Researcher: The target is a NIPSNAP domain-containing protein from Bacillaceae: MKKQLQMIVYYEVKDSFFSQYKKAMDHIVALLPLFGAEDIKWRQIDSKPYRVVESFLLPTESHYFALKKLRKSKNHTVFGCLDQFISGGLQQVECCALKKEL

The starting nanobody is: QLQLQESGPGLVKPSETLSLTCTVSGGSISTRGVLWGWIRQPPGKGLEWIGHILYGRSPLYNPSLENRVTISVDTSKNQFSLKLSSVTAADTAVYYCARGDPLDYNPADFYVRGQGTLVTVSS

Structure prediction before any mutation:
Amino acid sequence: MKKQLQMIVYYEVKDSFFSQYKKAMDHIVALLPLFGAEDIKWRQIDSKPYRVVESFLLPTESHYFALKKLRKSKNHTVFGCLDQFISGGLQQVECCALKKEL
Amino acid sequence: QLQLQESGPGLVKPSETLSLTCTVSGGSISTRGVLWGWIRQPPGKGLEWIGHILYGRSPLYNPSLENRVTISVDTSKNQFSLKLSSVTAADTAVYYCARGDPLDYNPADFYVRGQGTLVTVSS
Repeated sequence: MKKQLQMIVYYEVKDSFFSQYKKAMDHIVALLPLFGAEDIKWRQIDSKPYRVVESFLLPTESHYFALKKLRKSKNHTVFGCLDQFISGGLQQVECCALKKEL
Repeated sequence: QLQLQESGPGLVKPSETLSLTCTVSGGSISTRGVLWGWIRQPPGKGLEWIGHILYGRSPLYNPSLENRVTISVDTSKNQFSLKLSSVTAADTAVYYCARGDPLDYNPADFYVRGQGTLVTVSS
């Protein structure tokens, strides 16, 4: 029996940087499997403000907590660049984990 | 053992294009899951990210520089490059090429980088 967590990440992207944000997300989607992520999806749920939701499965709580920490790190090589694209910076990124579905 | 070395002119005239090359040895620029990029440090200031590329994907640039910067890869030479057009004295800095590791959790050392090369923009 396989236990998994669904990680959900959401934030608002600054209007003027949405094009650059999409390029950053192309990199992030390609790199998320390195963190154990599977079934990676993201979508824009609004325009102006651009609200974005990411969703993916992680194998353990340890993966979730490690990734949550990195998602708020301005110095991280992949996620750090989002600080300039996200309204209010990385501190406004919200993460939660749900057991095995949504 | 992975090594990165910057090369290019150390003096560039205003309005011209700054052009640098990074030669990678001890590893492949085509390695999946690795970022290759450029950072700089103007005299007396902190590090500024210029941009990076994930092999096989479009580059991502610092928005403040995006209209002037190009990062390219030459897999046959295991090199990547920086071009920064229309330079001014504000572009005088030590330039570093760097490898970013997504799994490096240490903020102070999140890049493996070259020794750096000073580029001065001056008449």

Modeller: Every structure and outcome here reflects how a prediction model sees the interface, and none is a laboratory measurement.

Researcher: With each chain numbered sequentially, the first trial is Gly100Val/Asp104Tyr in the binder's CDR3. Gly100 grazes target Thr77, and Asp104 grazes target His76. Tell me what the pair does to affinity.

Modeller: It lowers predicted affinity sharply. No reliable pose emerges, so there are no new contacts to read. Both replacements add bulk beside a target loop and may crowd it, but either could be responsible.

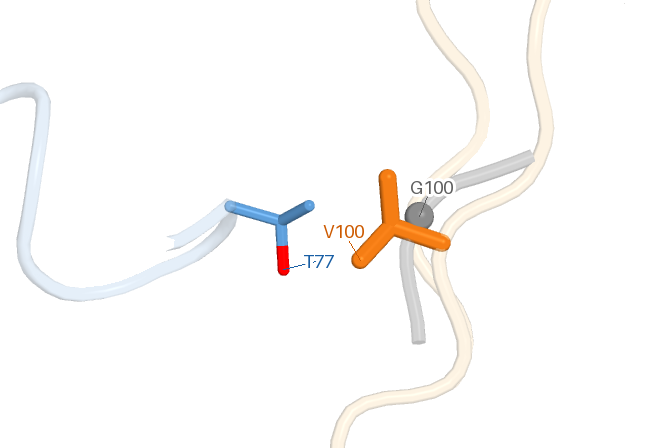
Gly100Val near target Thr77, overlaid on the earlier pose, with the old side chain gray, the new orange and target residues blue. Dashes in these pictures mark polar contacts in a single prediction; the description keeps to bonds found in a majority of the models.

Researcher: Leu54 in CDR2 rests against target His27 and Leu31, while Gly100 skims target Thr77. Is the Leu54Thr/Gly100Thr variant a stronger binder?

Modeller: No, it is predicted to be far weaker, with no settled placement. A short, polar threonine may cover the target helix poorly at 54, or take up too much room at 100.

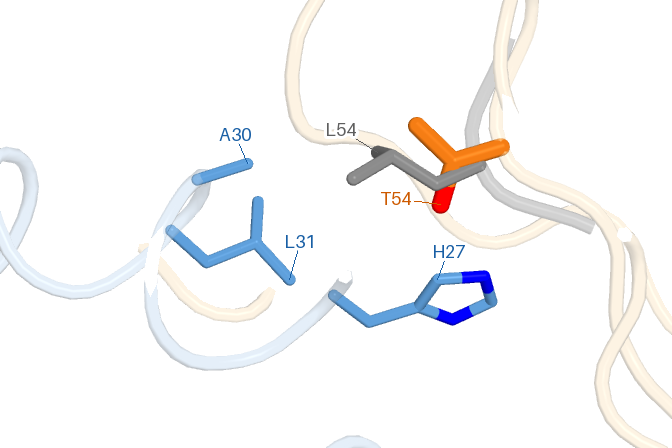
Leu54Thr on the earlier pose, beside target His27, Ala30 and Leu31.

Researcher: In CDR3, Asp109 has no lasting contact with the target, and Tyr111 lies against target Thr77. Good or bad for binding: Asp109Thr/Tyr111His?

Modeller: Good, by the prediction, and this becomes the working design. Thr109 hydrogen-bonds to target Asn75, while His111 makes no consistent contact. A small, neutral hydroxyl side chain may suit the asparagine's amide, though this trial cannot separate the two replacements.

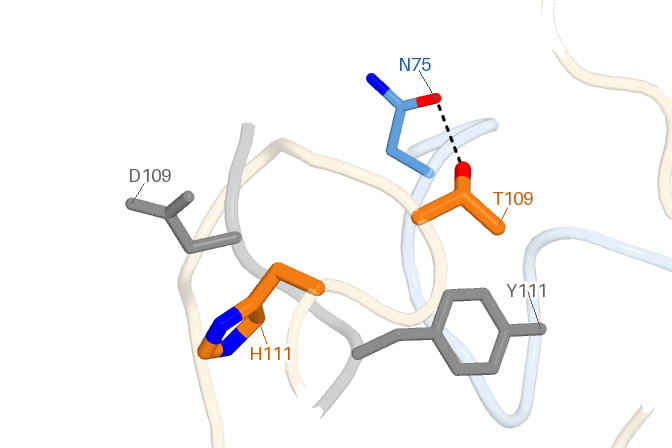
Asp109Thr/Tyr111His near target Asn75, with the old binder overlaid on the new pose.

Researcher: Asp101 in CDR3 only brushes target Thr77. Tell me what Asp101Asn does to affinity.

Modeller: Computed affinity falls steeply, and the binder has no dependable pose. So faint a contact does not explain the loss. Asparagine keeps roughly the shape but removes the charge, so the carboxylate may help hold CDR3 in its binding conformation.

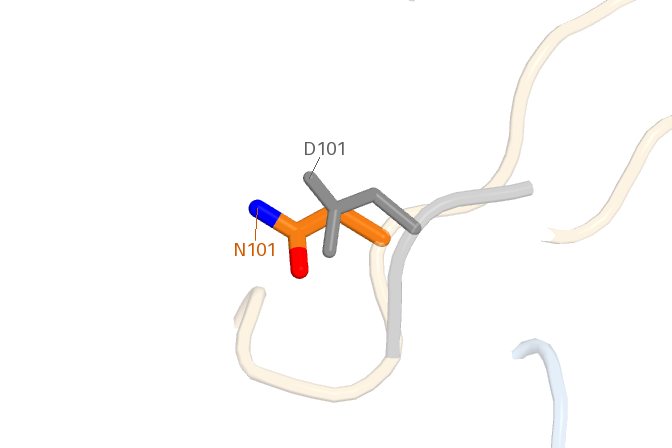
Asp101Asn, with no target residue near enough to be drawn.

Researcher: Gly33 in CDR1 lightly touches target Leu31 and Leu34. Is the Gly33Val variant a stronger binder?

Modeller: No, it is expected to bind much more weakly, and its position is uncertain. Although the neighbouring leucines are hydrophobic, there may be no space for a branched side chain. Glycine may also allow a backbone bend that valine resists.

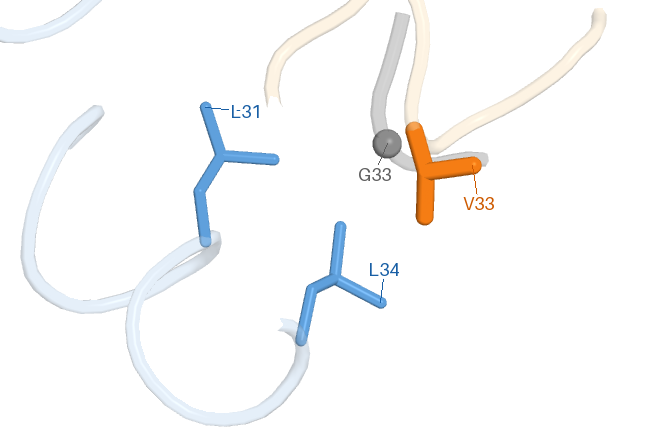
Gly33Val beside target Leu31 and Leu34.

Researcher: Pro107 in CDR3 just reaches target Asn75 in the working design. Good or bad for binding: Pro107Ala?

Modeller: Neither, as modelled, so proline stays. Alanine makes the same glancing contact. Binder Thr109 trades its hydrogen bond to target Asn75 for packing against target Thr77, and binder Leu35 loses its contact with target Val78. The proline ring seems dispensable here.

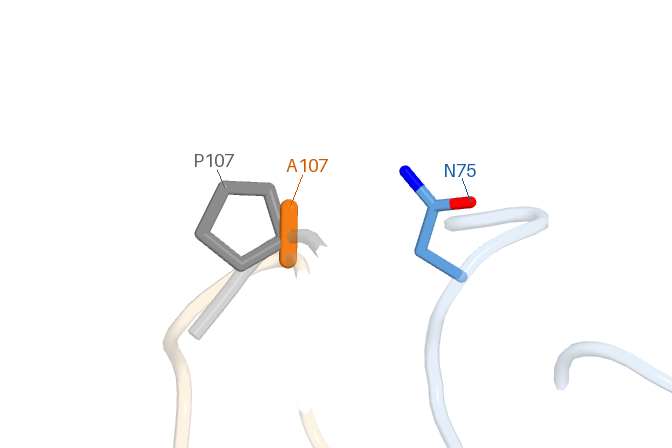
Pro107Ala beside target Asn75.

Researcher: Ile29 in CDR1 has no regular partner on the target, and Phe110 in CDR3 leans on target Thr77. Tell me what Ile29Val/Phe110Ala does to affinity.

Modeller: It raises predicted affinity, and both replacements join the working design. Val29 still has no regular partner, and Ala110 only grazes target Thr77. Binder Tyr105 and His111 gain packing against target Phe35 and Thr77, respectively. Binder Arg57 loses packing with target Asp26 and Ala30, as does binder Leu60 with target Lys23. Removing the large ring may let CDR3 settle differently, but Val29 could contribute too.

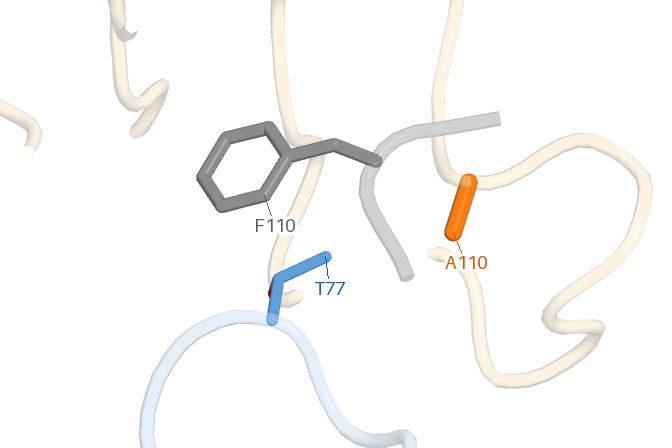
Phe110Ala near target Thr77, with the old binder overlaid on the new pose.

Researcher: Leu54 in CDR2 covers target His27 and Leu31, and Leu103 in CDR3 meets target Leu34 and Phe35. Is the Leu54Ser/Leu103Phe variant a stronger binder?

Modeller: No, modelled binding is far weaker, without a convincing pose. Serine probably gives up hydrophobic contact, as threonine may at the same position. Phenylalanine might also fit poorly where leucine sits, so the cause remains open.

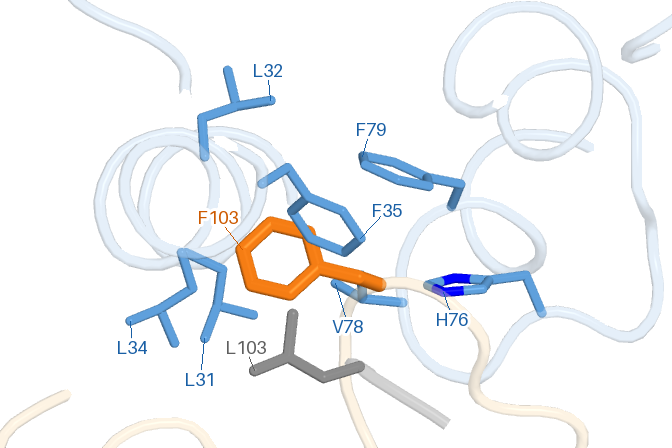
Leu103Phe on the earlier pose, among target residues including Leu31, Leu34, Phe35 and Val78.

Researcher: Leu60 in CDR2 nestles against target Ala24, Cys81 and Phe85, while Asp101 skims target Thr77. Good or bad for binding: Leu60Tyr/Asp101Tyr?

Modeller: Very bad in the prediction, which cannot place the binder reliably. Tyrosine may overfill the hydrophobic site around 60, but losing the carboxylate at 101 could be enough by itself.

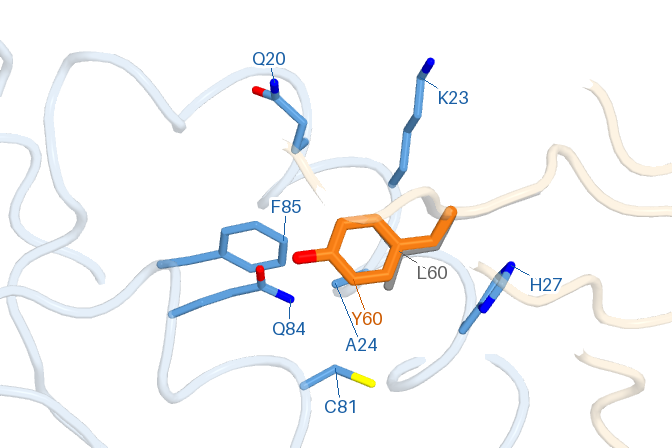
Leu60Tyr on the earlier pose, among target residues including Ala24, Cys81 and Phe85.

Researcher: The next trial changes only that leucine, which touches target Ala24, Cys81 and Phe85. Tell me what Leu60Lys does to affinity.

Modeller: It greatly lowers expected affinity, leaving no clear pose. Burying a charged amine among those nonpolar side chains is probably costly, and nearby target Lys23 could repel it.

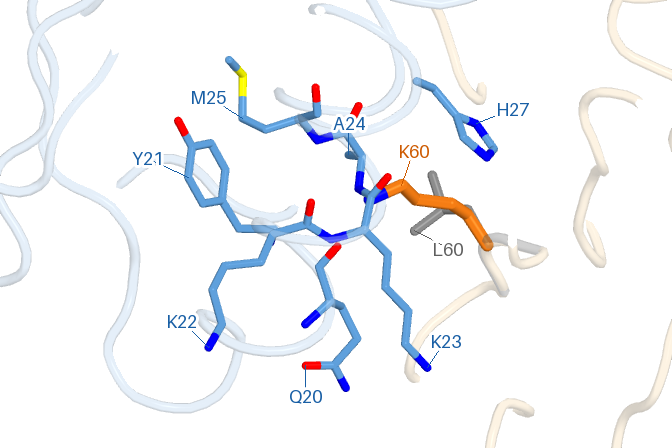
Leu60Lys on the earlier pose, near target residues including Gln20, Lys23, Ala24 and His27.

Researcher: Leu35 in CDR1 sits against target Thr77 and Val78. His52 in CDR2 has marginal contact with target His27, Thr77 and Cys81. Is the Leu35Ile/His52Trp variant a stronger binder?

Modeller: No, it is computed to be much weaker, and no trustworthy complex forms. Tryptophan may be too large for the gap, or isoleucine's branch near the backbone may disturb packing against the target loop.

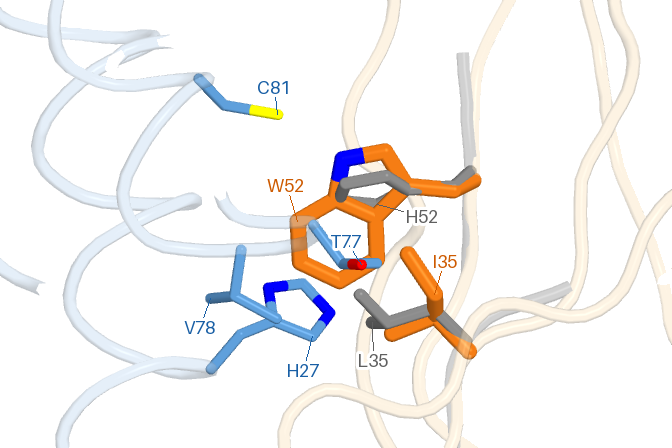
Leu35Ile/His52Trp with target His27, Thr77, Val78 and Cys81.

Researcher: Back to binder Asp101 and its faint touch on target Thr77. Good or bad for binding: Asp101Ser?

Modeller: Very bad for predicted binding, with the pose unresolved. Neither a small hydroxyl nor an amide substitutes for aspartate, which strengthens the inference that its charge supports the binder's loop.

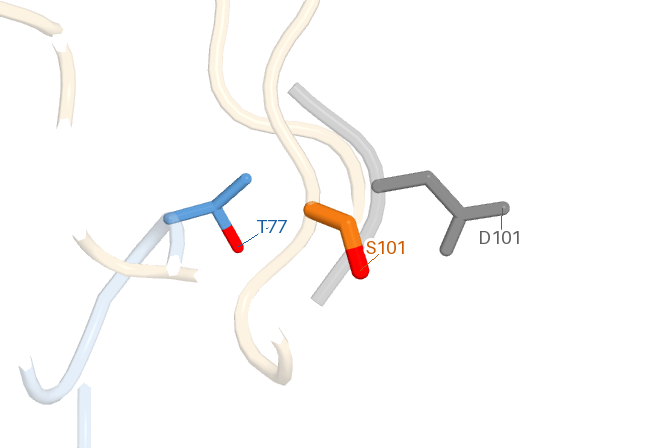
Asp101Ser on the earlier pose, beside target Thr77.

Researcher: Now take Asp101, at the edge of target Thr77, together with Leu103, which contacts target Leu34 and Phe35. Tell me what Asp101Ser/Leu103Phe does to affinity.

Modeller: Modelled affinity drops heavily, again without a definite pose. Serine alone already does that, so phenylalanine offers no evident rescue, and its own effect is unknown.

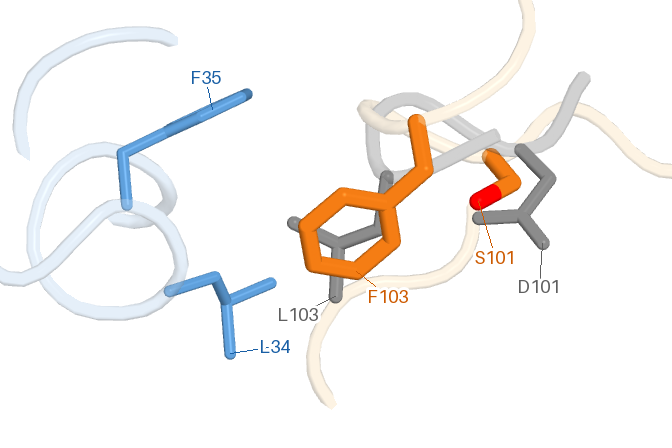
Asp101Ser/Leu103Phe with target Leu34 and Phe35.

Researcher: His111 in CDR3 now rests on target Thr77. Is the His111Tyr variant, which restores the starting residue, a stronger binder?

Modeller: Yes, it is predicted to be stronger, and it becomes the working design. Tyr111 keeps that contact, and binder Leu60 regains packing against target Lys23. The larger ring may cover the threonine better. This suggests that Asp109Thr drives the earlier paired gain, although the surrounding sequence now differs.

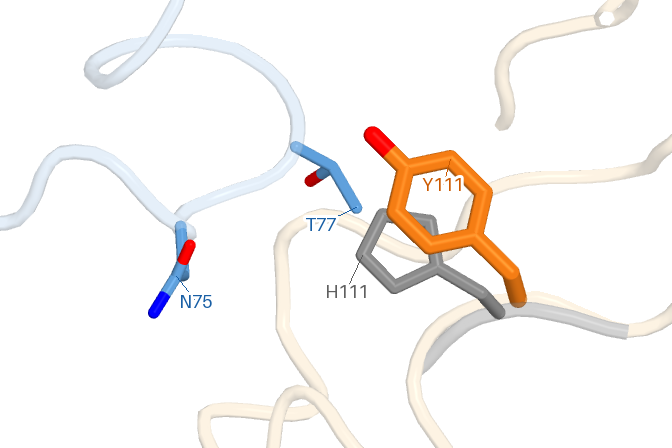
His111Tyr beside target Asn75 and Thr77.

Researcher: Val34 in CDR1 makes no persistent target contact. Pro102 in CDR3 presses on target Leu31 and has a backbone hydrogen bond with target His76. Good or bad for binding: Val34Ile/Pro102Tyr?

Modeller: Very bad, as computed, and no credible placement appears. Proline may fix the backbone for that hydrogen bond while fitting a space too tight for tyrosine. An effect of Ile34 on CDR1 cannot be excluded.

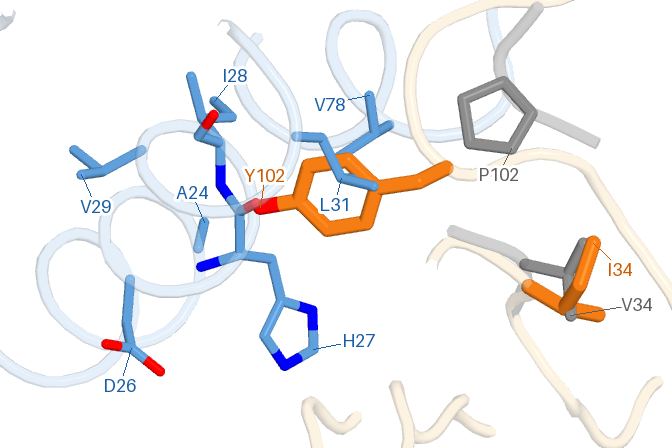
Val34Ile/Pro102Tyr on the earlier pose, near target residues including His27, Leu31 and Val78.

Researcher: Binder Gly100 and Asp101 both brush target Thr77. Tell me what Gly100Leu/Asp101Asn does to affinity.

Modeller: It lowers predicted affinity severely, and the binding position is uncertain. Asn101 could account for that alone, so the trial says little about leucine at 100.

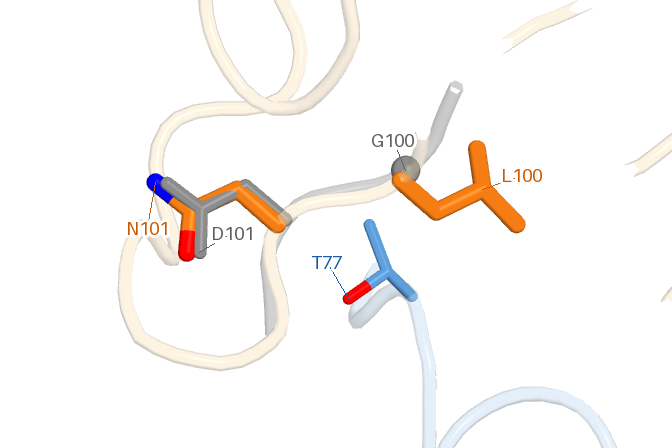
Gly100Leu/Asp101Asn beside target Thr77.

Researcher: Binder Gly33 grazes target Leu31 and Leu34, while binder Leu60 fits against target Lys23, Ala24, Cys81 and Phe85. Is the Gly33Ile/Leu60Thr variant a stronger binder?

Modeller: No, expected binding is far weaker, with no reliable pose. Isoleucine probably shares valine's difficulty at 33, and threonine may be too short and polar to fill the site at 60.

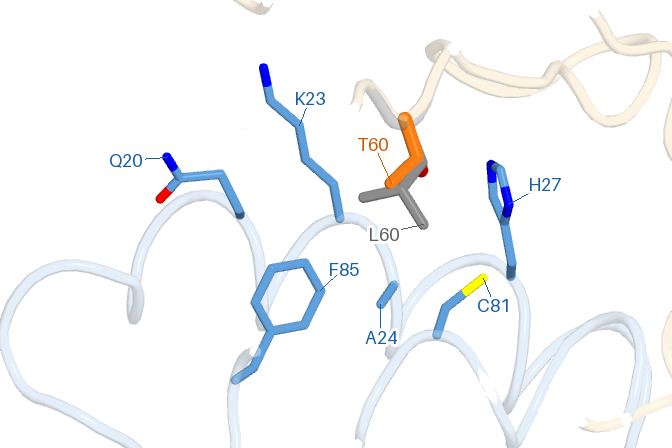
Leu60Thr on the earlier pose, among target residues including Lys23, Ala24, Cys81 and Phe85.

Researcher: Which design ranks best overall?

Modeller: The one carrying Ile29Val/Asp109Thr/Phe110Ala, with tyrosine back at 111: QLQLQESGPGLVKPSETLSLTCTVSGGSVSTRGVLWGWIRQPPGKGLEWIGHILYGRSPLYNPSLENRVTISVDTSKNQFSLKLSSVTAADTAVYYCARGDPLDYNPATAYVRGQGTLVTVSS

Its predicted binding is far better than the starting design's, and the modelled interface is moderately confident.

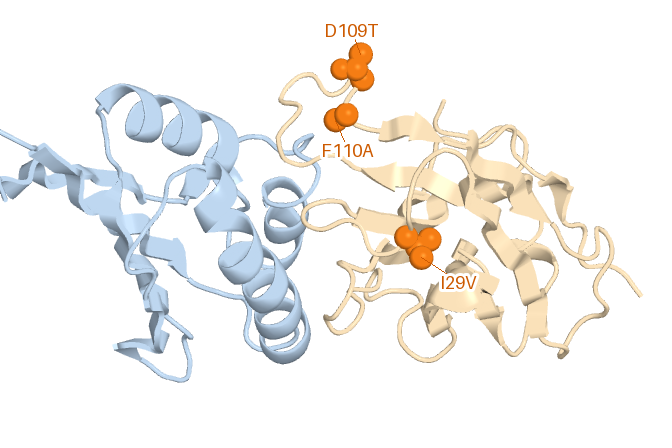
The whole final complex, with the target pale blue, the binder pale orange and side chains that differ from the start as orange spheres.

Researcher: What does this target want from a binder?

Modeller: The predictions favor hydrophobic side chains of matching size along its helices. Binder Leu54 covers target His27 and Leu31, binder Leu60 meets target Lys23, Ala24, Cys81 and Phe85, and binder Leu103 meets target Leu34 and Phe35. Rings extend that surface: binder Tyr105 on target Phe35 and Leu70, framework Trp49 on target Cys81, and framework Pro63 on target Phe17 and Gln84.

They also favor complementary polar groups. Binder Arg57 forms a salt bridge with target Asp26. Binder Glu66 forms another with target Lys23 and hydrogen-bonds to target Gln20. Binder Ser58 and Pro102 make backbone hydrogen bonds with target His27 and His76, respectively. Many of these preferences rest on the modelled contacts alone.

Along the target loop from Asn75 to Val78, binder Leu35, Pro107 and Tyr111 supply packing, with tyrosine preferred to histidine at 111 and alanine tolerated at 107. Small, neutral residues at binder 109 and 110 accompany the gains, though neither is tested alone and Thr109's hydrogen bond is absent from the final contacts.

The clearest things to avoid in the binder are lysine at 60, valine in place of Gly33, and loss of Asp101. The last two show that a residue with hardly any target contact can still matter greatly. Added bulk at 52, 100 or 102, and small polar residues at 54, also look unfavorable in the predictions, but that evidence comes only from paired replacements.